# Nanobody mutations against a Ditrysia cytidine deaminase

Target, cytidine deaminase from Ditrysia (possibly a single domain): MDNFKIVDFNSLSEHVQNLIKTAAEVRKRSYCPYSNFAVGCAIFTEEEGKVYTGCNIENSTLSPTLCAERTAIGKAVSEGHLKFKTVAVVAHQQDFTAPCGVCRQTLSEFRGSDGDIEVFLSRPTFDDVLCTTLSNLLPLSYISYKKDNIL

Starting nanobody (VHH): QVQLAESGGGLVQAGGSLRLSCAASGRLDSSGTTGWFRQAPGKERDFVAGIYSDDDSTYYADSVKGRFTITRDNYKNTLYLQMDSLKPEDTAVYYCKGLDASGNPLGAKTVWGQGTLVTVSS

The predicted pose of the binder on its target:
Amino acid sequence: MDNFKIVDFNSLSEHVQNLIKTAAEVRKRSYCPYSNFAVGCAIFTEEEGKVYTGCNIENSTLSPTLCAERTAIGKAVSEGHLKFKTVAVVAHQQDFTAPCGVCRQTLSEFRGSDGDIEVFLSRPTFDDVLCTTLSNLLPLSYISYKKDNIL
Amino acid sequence: QVQLAESGGGLVQAGGSLRLSCAASGRLDSSGTTGWFRQAPGKERDFVAGIYSDDDSTYYADSVKGRFTITRDNYKNTLYLQMDSLKPEDTAVYYCKGLDASGNPLGAKTVWGQGTLVTVSS
Repeated sequence: MDNFKIVDFNSLSEHVQNLIKTAAEVRKRSYCPYSNFAVGCAIFTEEEGKVYTGCNIENSTLSPTLCAERTAIGKAVSEGHLKFKTVAVVAHQQDFTAPCGVCRQTLSEFRGSDGDIEVFLSRPTFDDVLCTTLSNLLPLSYISYKKDNIL
Repeated sequence: QVQLAESGGGLVQAGGSLRLSCAASGRLDSSGTTGWFRQAPGKERDFVAGIYSDDDSTYYADSVKGRFTITRDNYKNTLYLQMDSLKPEDTAVYYCKGLDASGNPLGAKTVWGQGTLVTVSS
């Protein structure tokens, strides 16, 4: 089986389409004066079905930059949501924009009850959407160390 | 790069049938969907039917469900649209859509055909 699908935006469920549109809307508020590359993220939580959004917040020294994904995670966790079902990321370039490694690892802490998170990568033009999962983006991920497994 | 060529359009009476073909000049990536869109005069290009390349499952716009059938022949790199019970409102230029993902999947590009005209007369 393929680790991803690239589908037409119109083939997606209404729920997923709305999540992508929500990420596209928050993208407009990005603070990205150094790259001029705006990114938006929307997280659908497992409990209560809440949606939390974030946009990238750049820093002149680069390293302190907060990605759209981590901004959205921070809001969701601060509101008491620790399990995520679905994440949409929207950026305007020809290639699909995948979460960076730090964002993938940060998302992995908040996997849903099925042990995964659905991930949708879109452009704000709503043409094609790359559909995948966190497990495909971060294989063999560190989850937690287990005291009784230490040799 | 990969080019798509539609054929099979024409004039047909309402209630009639047509079969459209879309031939690819090269290999298309099978990791996504391919499909058909249509554009009536003065309107935006609308989705008609698509097929997922990994399991061949199909999906349709509500306006064509039960009347149109999409199929694919992977050996010939050809996509088909069987259109039955045609209505005047189906009159449009029909476009084939594919994906060229010969490189990195993140860099997959949409490819459109030139279009084929379908006219349904009452």

The site spanned the target's N-terminal segment from Asp2 to Ser11, a loop from Gln94 to Ala98, and a strand-and-loop region from Leu121 to Leu130. Numbering is sequential along each chain, not by an antibody scheme.

None of these nanobodies was made or assayed, and all structures and binding effects are predictions. Each mutant was compared with the baseline, the best design up to that point.

## CDR3 position 99 and the other loops

The first mutant combined Y59T in CDR2 with L99Q and T110F in CDR3. The starting nanobody had no reliable placement on the target, so the old residues had no assignable contacts. The mutant ranked worse and was also unplaced, leaving no structural explanation.

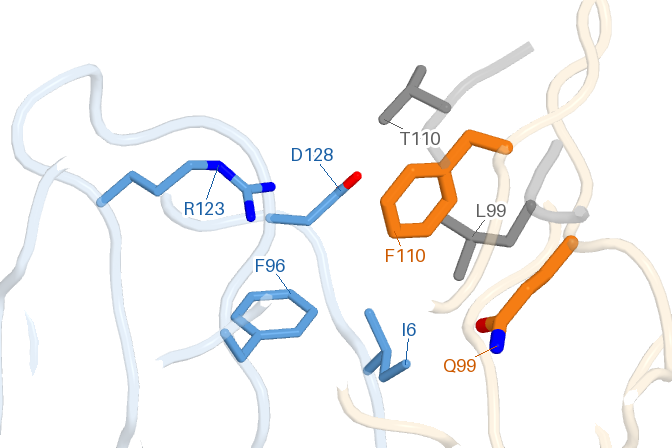
T110F and L99Q with target Ile6, Phe96, Arg123 and Asp128, showing old side chains in gray, new ones in orange and target residues in blue. Only one of the repeated predictions is pictured each time, with dashes for its possible hydrogen bonds; the text goes by what most predictions agree on, which may be fewer bonds.

S31H, Y59Q and L99K altered all three CDRs of the same start, again at positions without known partners. This combination was predicted to destabilize the complex. Its binding mode remained uncertain, so no mutation could be singled out.

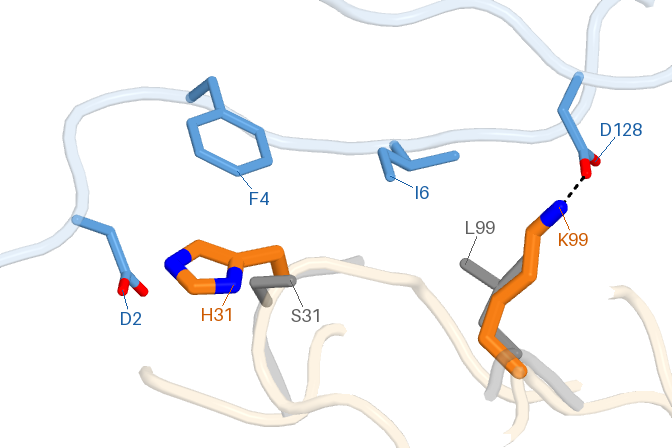
S31H and L99K with target Asp2, Phe4, Ile6 and Asp128.

Next, T33P in CDR1 was paired with L99I, neither old residue having a defined contact. The pair ranked worse, with still no dependable pose. Proline removes a backbone NH, but nothing separated its effect from isoleucine's.

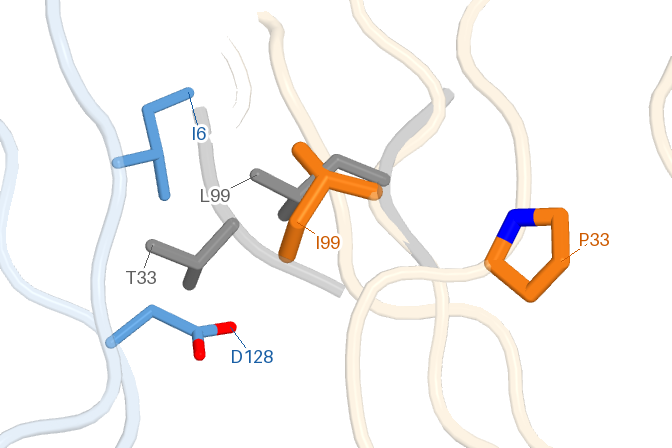
T33P and L99I with target Ile6 and Asp128, the old binder overlaid on the new pose.

D29V in CDR1 and L99V likewise changed residues with no established partners. The mutant ranked far better and became the baseline. It adopted a defined pose in which both valines lay against target Ile6. Replacing a carboxylate and shortening the leucine plausibly gave that nonpolar side chain a snug neighborhood, though the credit could not be divided.

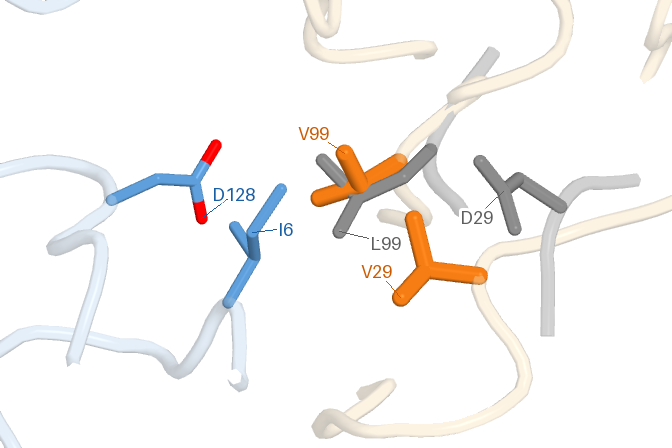
L99V and D29V with target Ile6 and Asp128.

## The N-terminal segment and the Phe96 loop

D54K and P105T changed CDR2's Asp54, which formed a salt bridge with target Lys5, and CDR3's Pro105, which rested on target Phe4. A large destabilization of the complex was predicted. The pose became uncertain, perhaps because lysine would repel Lys5 while threonine lacked proline's rigid, nonpolar ring.

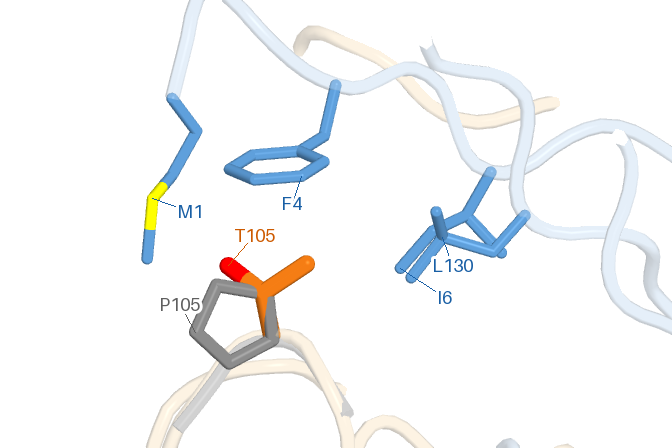
P105T with target Met1, Phe4, Ile6 and Leu130.

S30R and Y59H replaced a CDR1 serine that only grazed target Asp2 and a tyrosine lying against target Asn10 and Ser11. This mutant ranked far worse and could not be reliably docked. Histidine may have covered that short helix poorly, or arginine may have crowded CDR1.

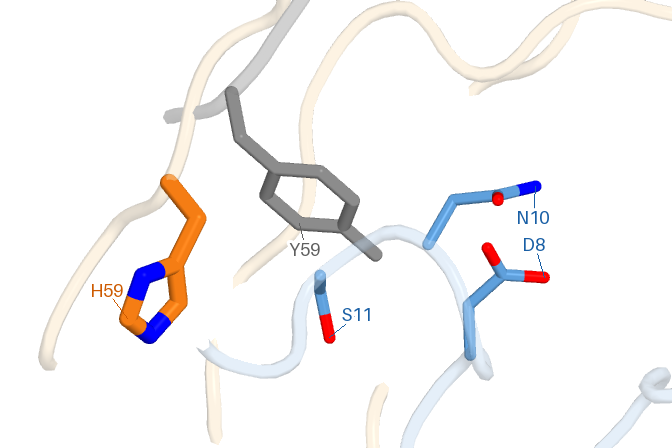
Y59H with target Asp8, Asn10 and Ser11.

Y52I, P105G and L106Q came together. Binder Tyr52 had packed against and hydrogen-bonded to target Ser11, and Pro105 had met target Phe4. Binder Leu106 had covered target Phe96 and Ala98, with a main-chain hydrogen bond to Phe96. The mutant was predicted to destabilize the complex greatly. No clear pose survived, plausibly because it lost the tyrosine hydroxyl, loosened CDR3 and made a nonpolar contact polar.

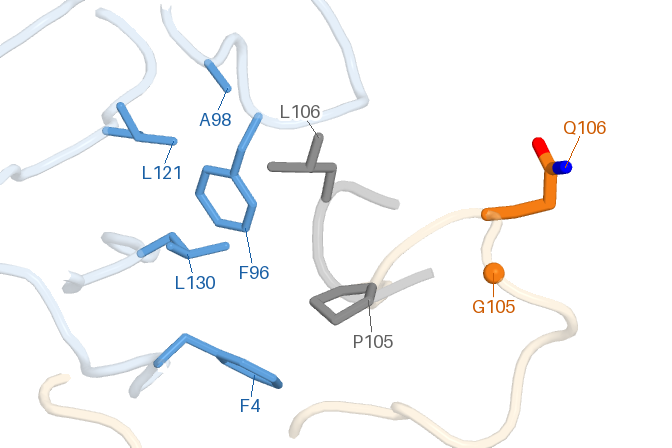
L106Q and P105G, overlaid on the earlier pose, with target Phe4, Phe96, Ala98, Leu121 and Leu130.

G32V and L106F enlarged a CDR1 glycine that brushed target Ile6 and Val7, and the leucine on target Phe96 and Ala98. The result ranked worse. Val32 met Ile6, while the new phenylalanine kept the main-chain bond and packed on target Phe4, Ala98, Leu121 and Leu130. Binder Ala108 gained a hydrogen bond to target Gln94. However, binder Val29 left Ile6, and Ser31 lost its backbone pairing with Ile6 and its packing on Asp2. The added bulk may have displaced CDR1.

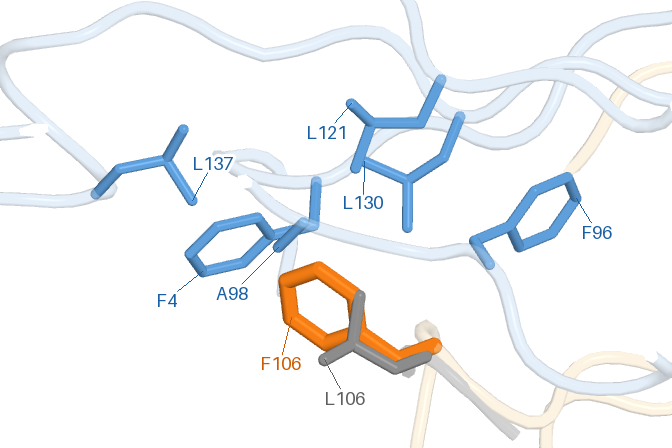
L106F with target Phe4, Phe96, Ala98, Leu121, Leu130 and Leu137.

## Around Ile6 and the aspartates

K97Y and V99E altered the CDR3 lysine that bridged target Asp8 and Asp128 and the valine against target Ile6. They ranked far worse, and the nanobody lost its defined placement. Removing a positive charge and adding a negative one probably suited this acidic area badly, particularly with glutamate facing Ile6.

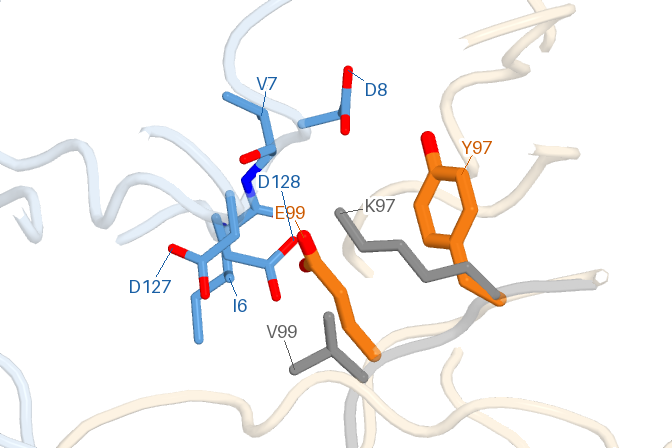
K97Y and V99E, overlaid on the earlier pose, with target Ile6, Val7, Asp8, Asp127 and Asp128.

S30Y and S31D changed neighboring CDR1 serines. Ser30 had only skimmed target Asp2, whereas Ser31 had hydrogen-bonded to it, packed on Asp2 and Lys5, and paired with the Ile6 backbone. The prediction was a strongly destabilized complex with no trustworthy pose. Aspartate could have repelled Asp2, although the bulky tyrosine was an equally possible cause.

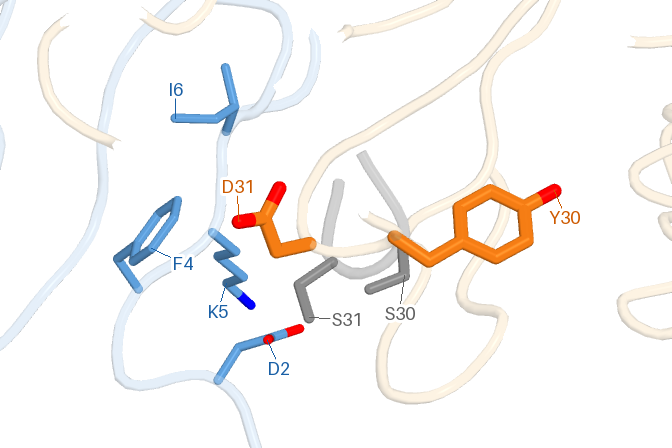
S31D and S30Y with target Asp2, Phe4, Lys5 and Ile6.

## The Asp95 edge and residues outside the contact surface

S53L, G107R and K109R followed. CDR2's Ser53 had no persistent partner, while CDR3's Gly107 and Lys109 were only marginally in touch with target Asp95 and Gln94, respectively. This mutant was predicted to stabilize the complex greatly and became the baseline. Both arginines formed salt bridges with Asp95, with Arg107 also packing against it and Arg109 against Gln94. Leu53 made no lasting contact. Long cationic side chains reaching the carboxylate were the likeliest explanation, though no mutation was tried alone.

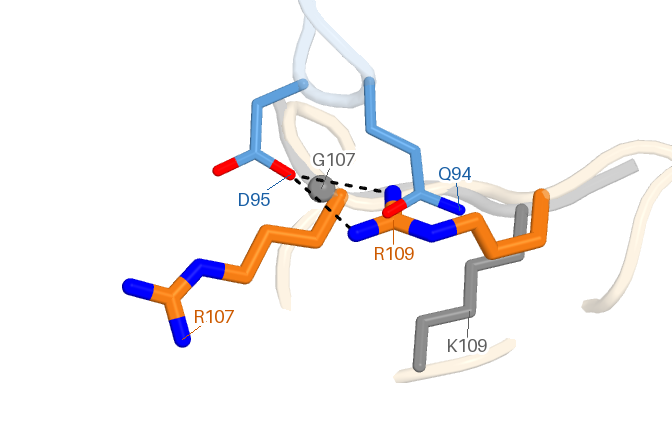
K109R and G107R with target Gln94 and Asp95.

T34M in CDR1 and D100E in CDR3 replaced residues that did not consistently touch the target. The mutant ranked better, and both mutations joined the baseline. Neither new side chain engaged the target, but binder Tyr52 gained packing on target Val7, and Lys97 on target Asp8. The loops may have settled differently, though direct contacts did not explain the gain.

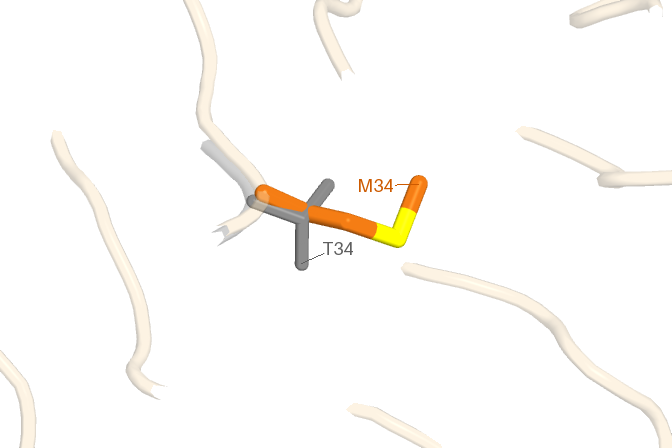
T34M, with no target residue near enough to draw.

## CDR3 and CDR1 along the target backbone

K97G, L106E and R107I all fell in CDR3. Lys97 had bridged target Asp8 and Asp128 and hydrogen-bonded to the Asp127 backbone. Leu106 had covered target Phe96 and Ala98, and Arg107 had paired with target Asp95. The mutant ranked far worse and had no credible pose. It probably suffered from losing positive charges that faced aspartates and from putting a carboxylate on a nonpolar patch.

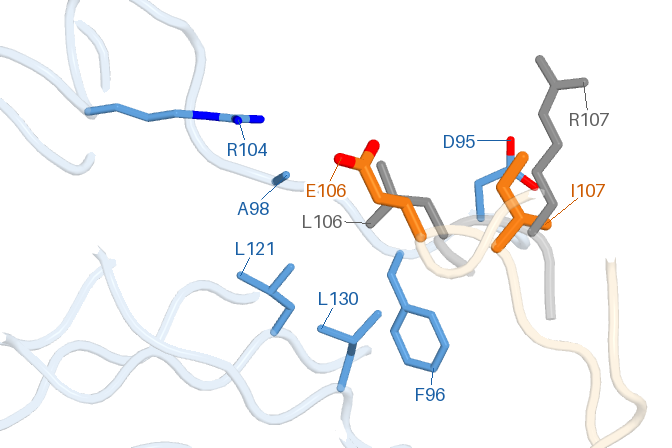
L106E and R107I, overlaid on the earlier pose, with target Asp95, Phe96, Ala98, Arg104, Leu121 and Leu130.

S31N and L106P changed residues that both made main-chain bonds, Ser31 to target Ile6 and Leu106 to target Phe96. Ser31 also hydrogen-bonded to target Asp2 and the Phe4 backbone. Together they were predicted to destabilize the complex severely. Asn31 kept all the serine's contacts, but Pro106 lost the Phe96 bond and shifted to target Phe4 and Leu130. Binder Ala108 picked up Phe96, while Val29, Lys97 and Pro105 lost packing. Proline, which has no backbone NH to donate, was the likelier cause.

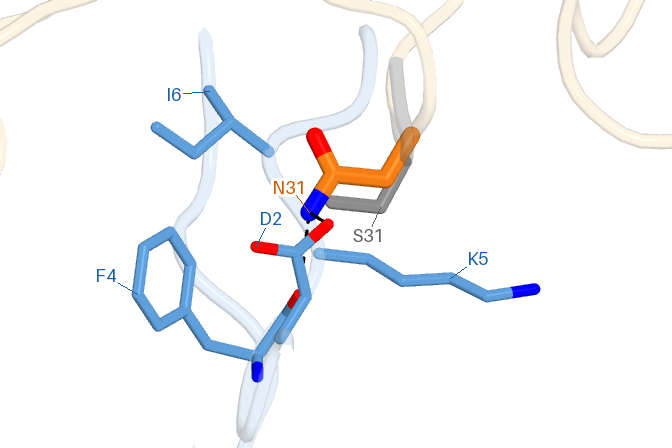
S31N with target Asp2, Phe4, Lys5 and Ile6.

S31I, T33R and D54W replaced the serine bonded to target Asp2, the aspartate bridging target Lys5, and Thr33, which lay on target Val7 and bonded to the Ile6 and Asp8 backbone. The mutant ranked far worse. Ile31 packed on Phe4 and Ile6 and kept its main-chain pairing, but lost the Asp2 and Phe4 hydrogen bonds. Arg33 gained salt bridges to target Asp8 and Asp128 while giving up the threonine's bonds, and Trp54 merely lay against Lys5. Binder Tyr52 and Tyr59 gained contacts with Asp8, while Val29, Phe47 and Tyr52 lost others. The new interactions apparently could not replace the original polar network.

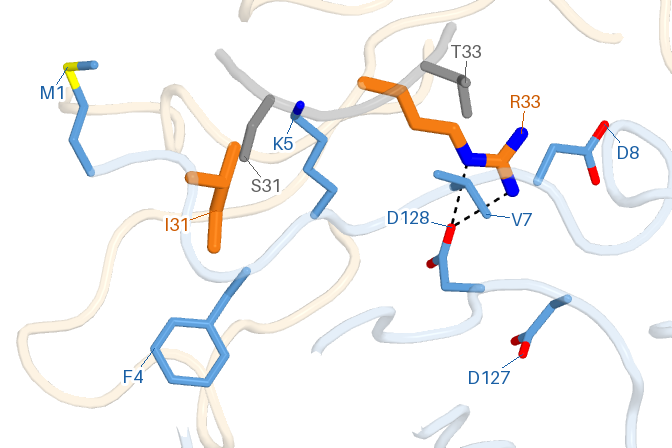
S31I and T33R with target Met1, Phe4, Lys5, Val7, Asp8, Asp127 and Asp128.

## The whole interface

The best design carried D29V, T34M, S53L, L99V, D100E, G107R and K109R. It ranked far better than the start and had a confidently predicted interface.

Final nanobody: QVQLAESGGGLVQAGGSLRLSCAASGRLVSSGTMGWFRQAPGKERDFVAGIYLDDDSTYYADSVKGRFTITRDNYKNTLYLQMDSLKPEDTAVYYCKGVEASGNPLRARTVWGQGTLVTVSS

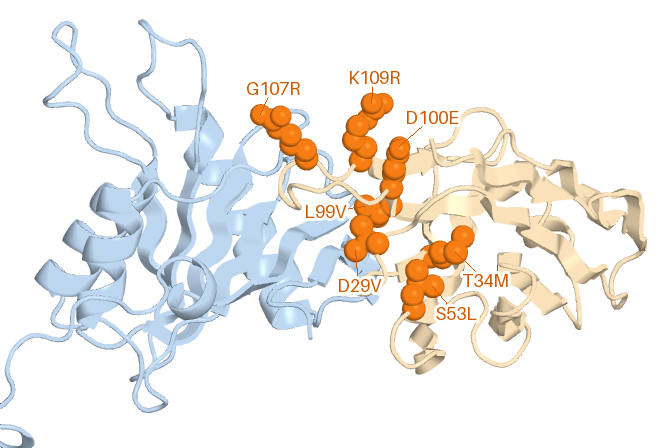
The final complex, with the target pale blue, the binder pale orange and side chains differing from the start as orange spheres.

The predictions favored a CDR1 that paired with the target backbone at Ile6, through small polar residues at binder positions 31 and 33. Valines at 29 and 99 flanked the Ile6 side chain. Binder Tyr52, Tyr59 and framework Phe47 covered the target's Asn10–Ser11 helix, while Pro105 met target Phe4 and Leu106 fitted target Phe96 and Ala98.

Complementary charges surrounded these contacts: binder Lys97 faced target Asp8 and Asp128, Arg107 faced Asp95, and Asp54 faced Lys5. Binder Thr110 hydrogen-bonded to Asp128, and Arg109 kept its packing on Gln94, though not its salt bridge, in the final model.

The predictions argued against removing those charges, adding acids at binder positions 31, 99 or 106, enlarging residues 30 to 33, or putting proline at 106. Extra packing or salt bridges were not favored when backbone pairing was lost with them. Since every mutant combined several mutations, these preferences remained inferences at each position.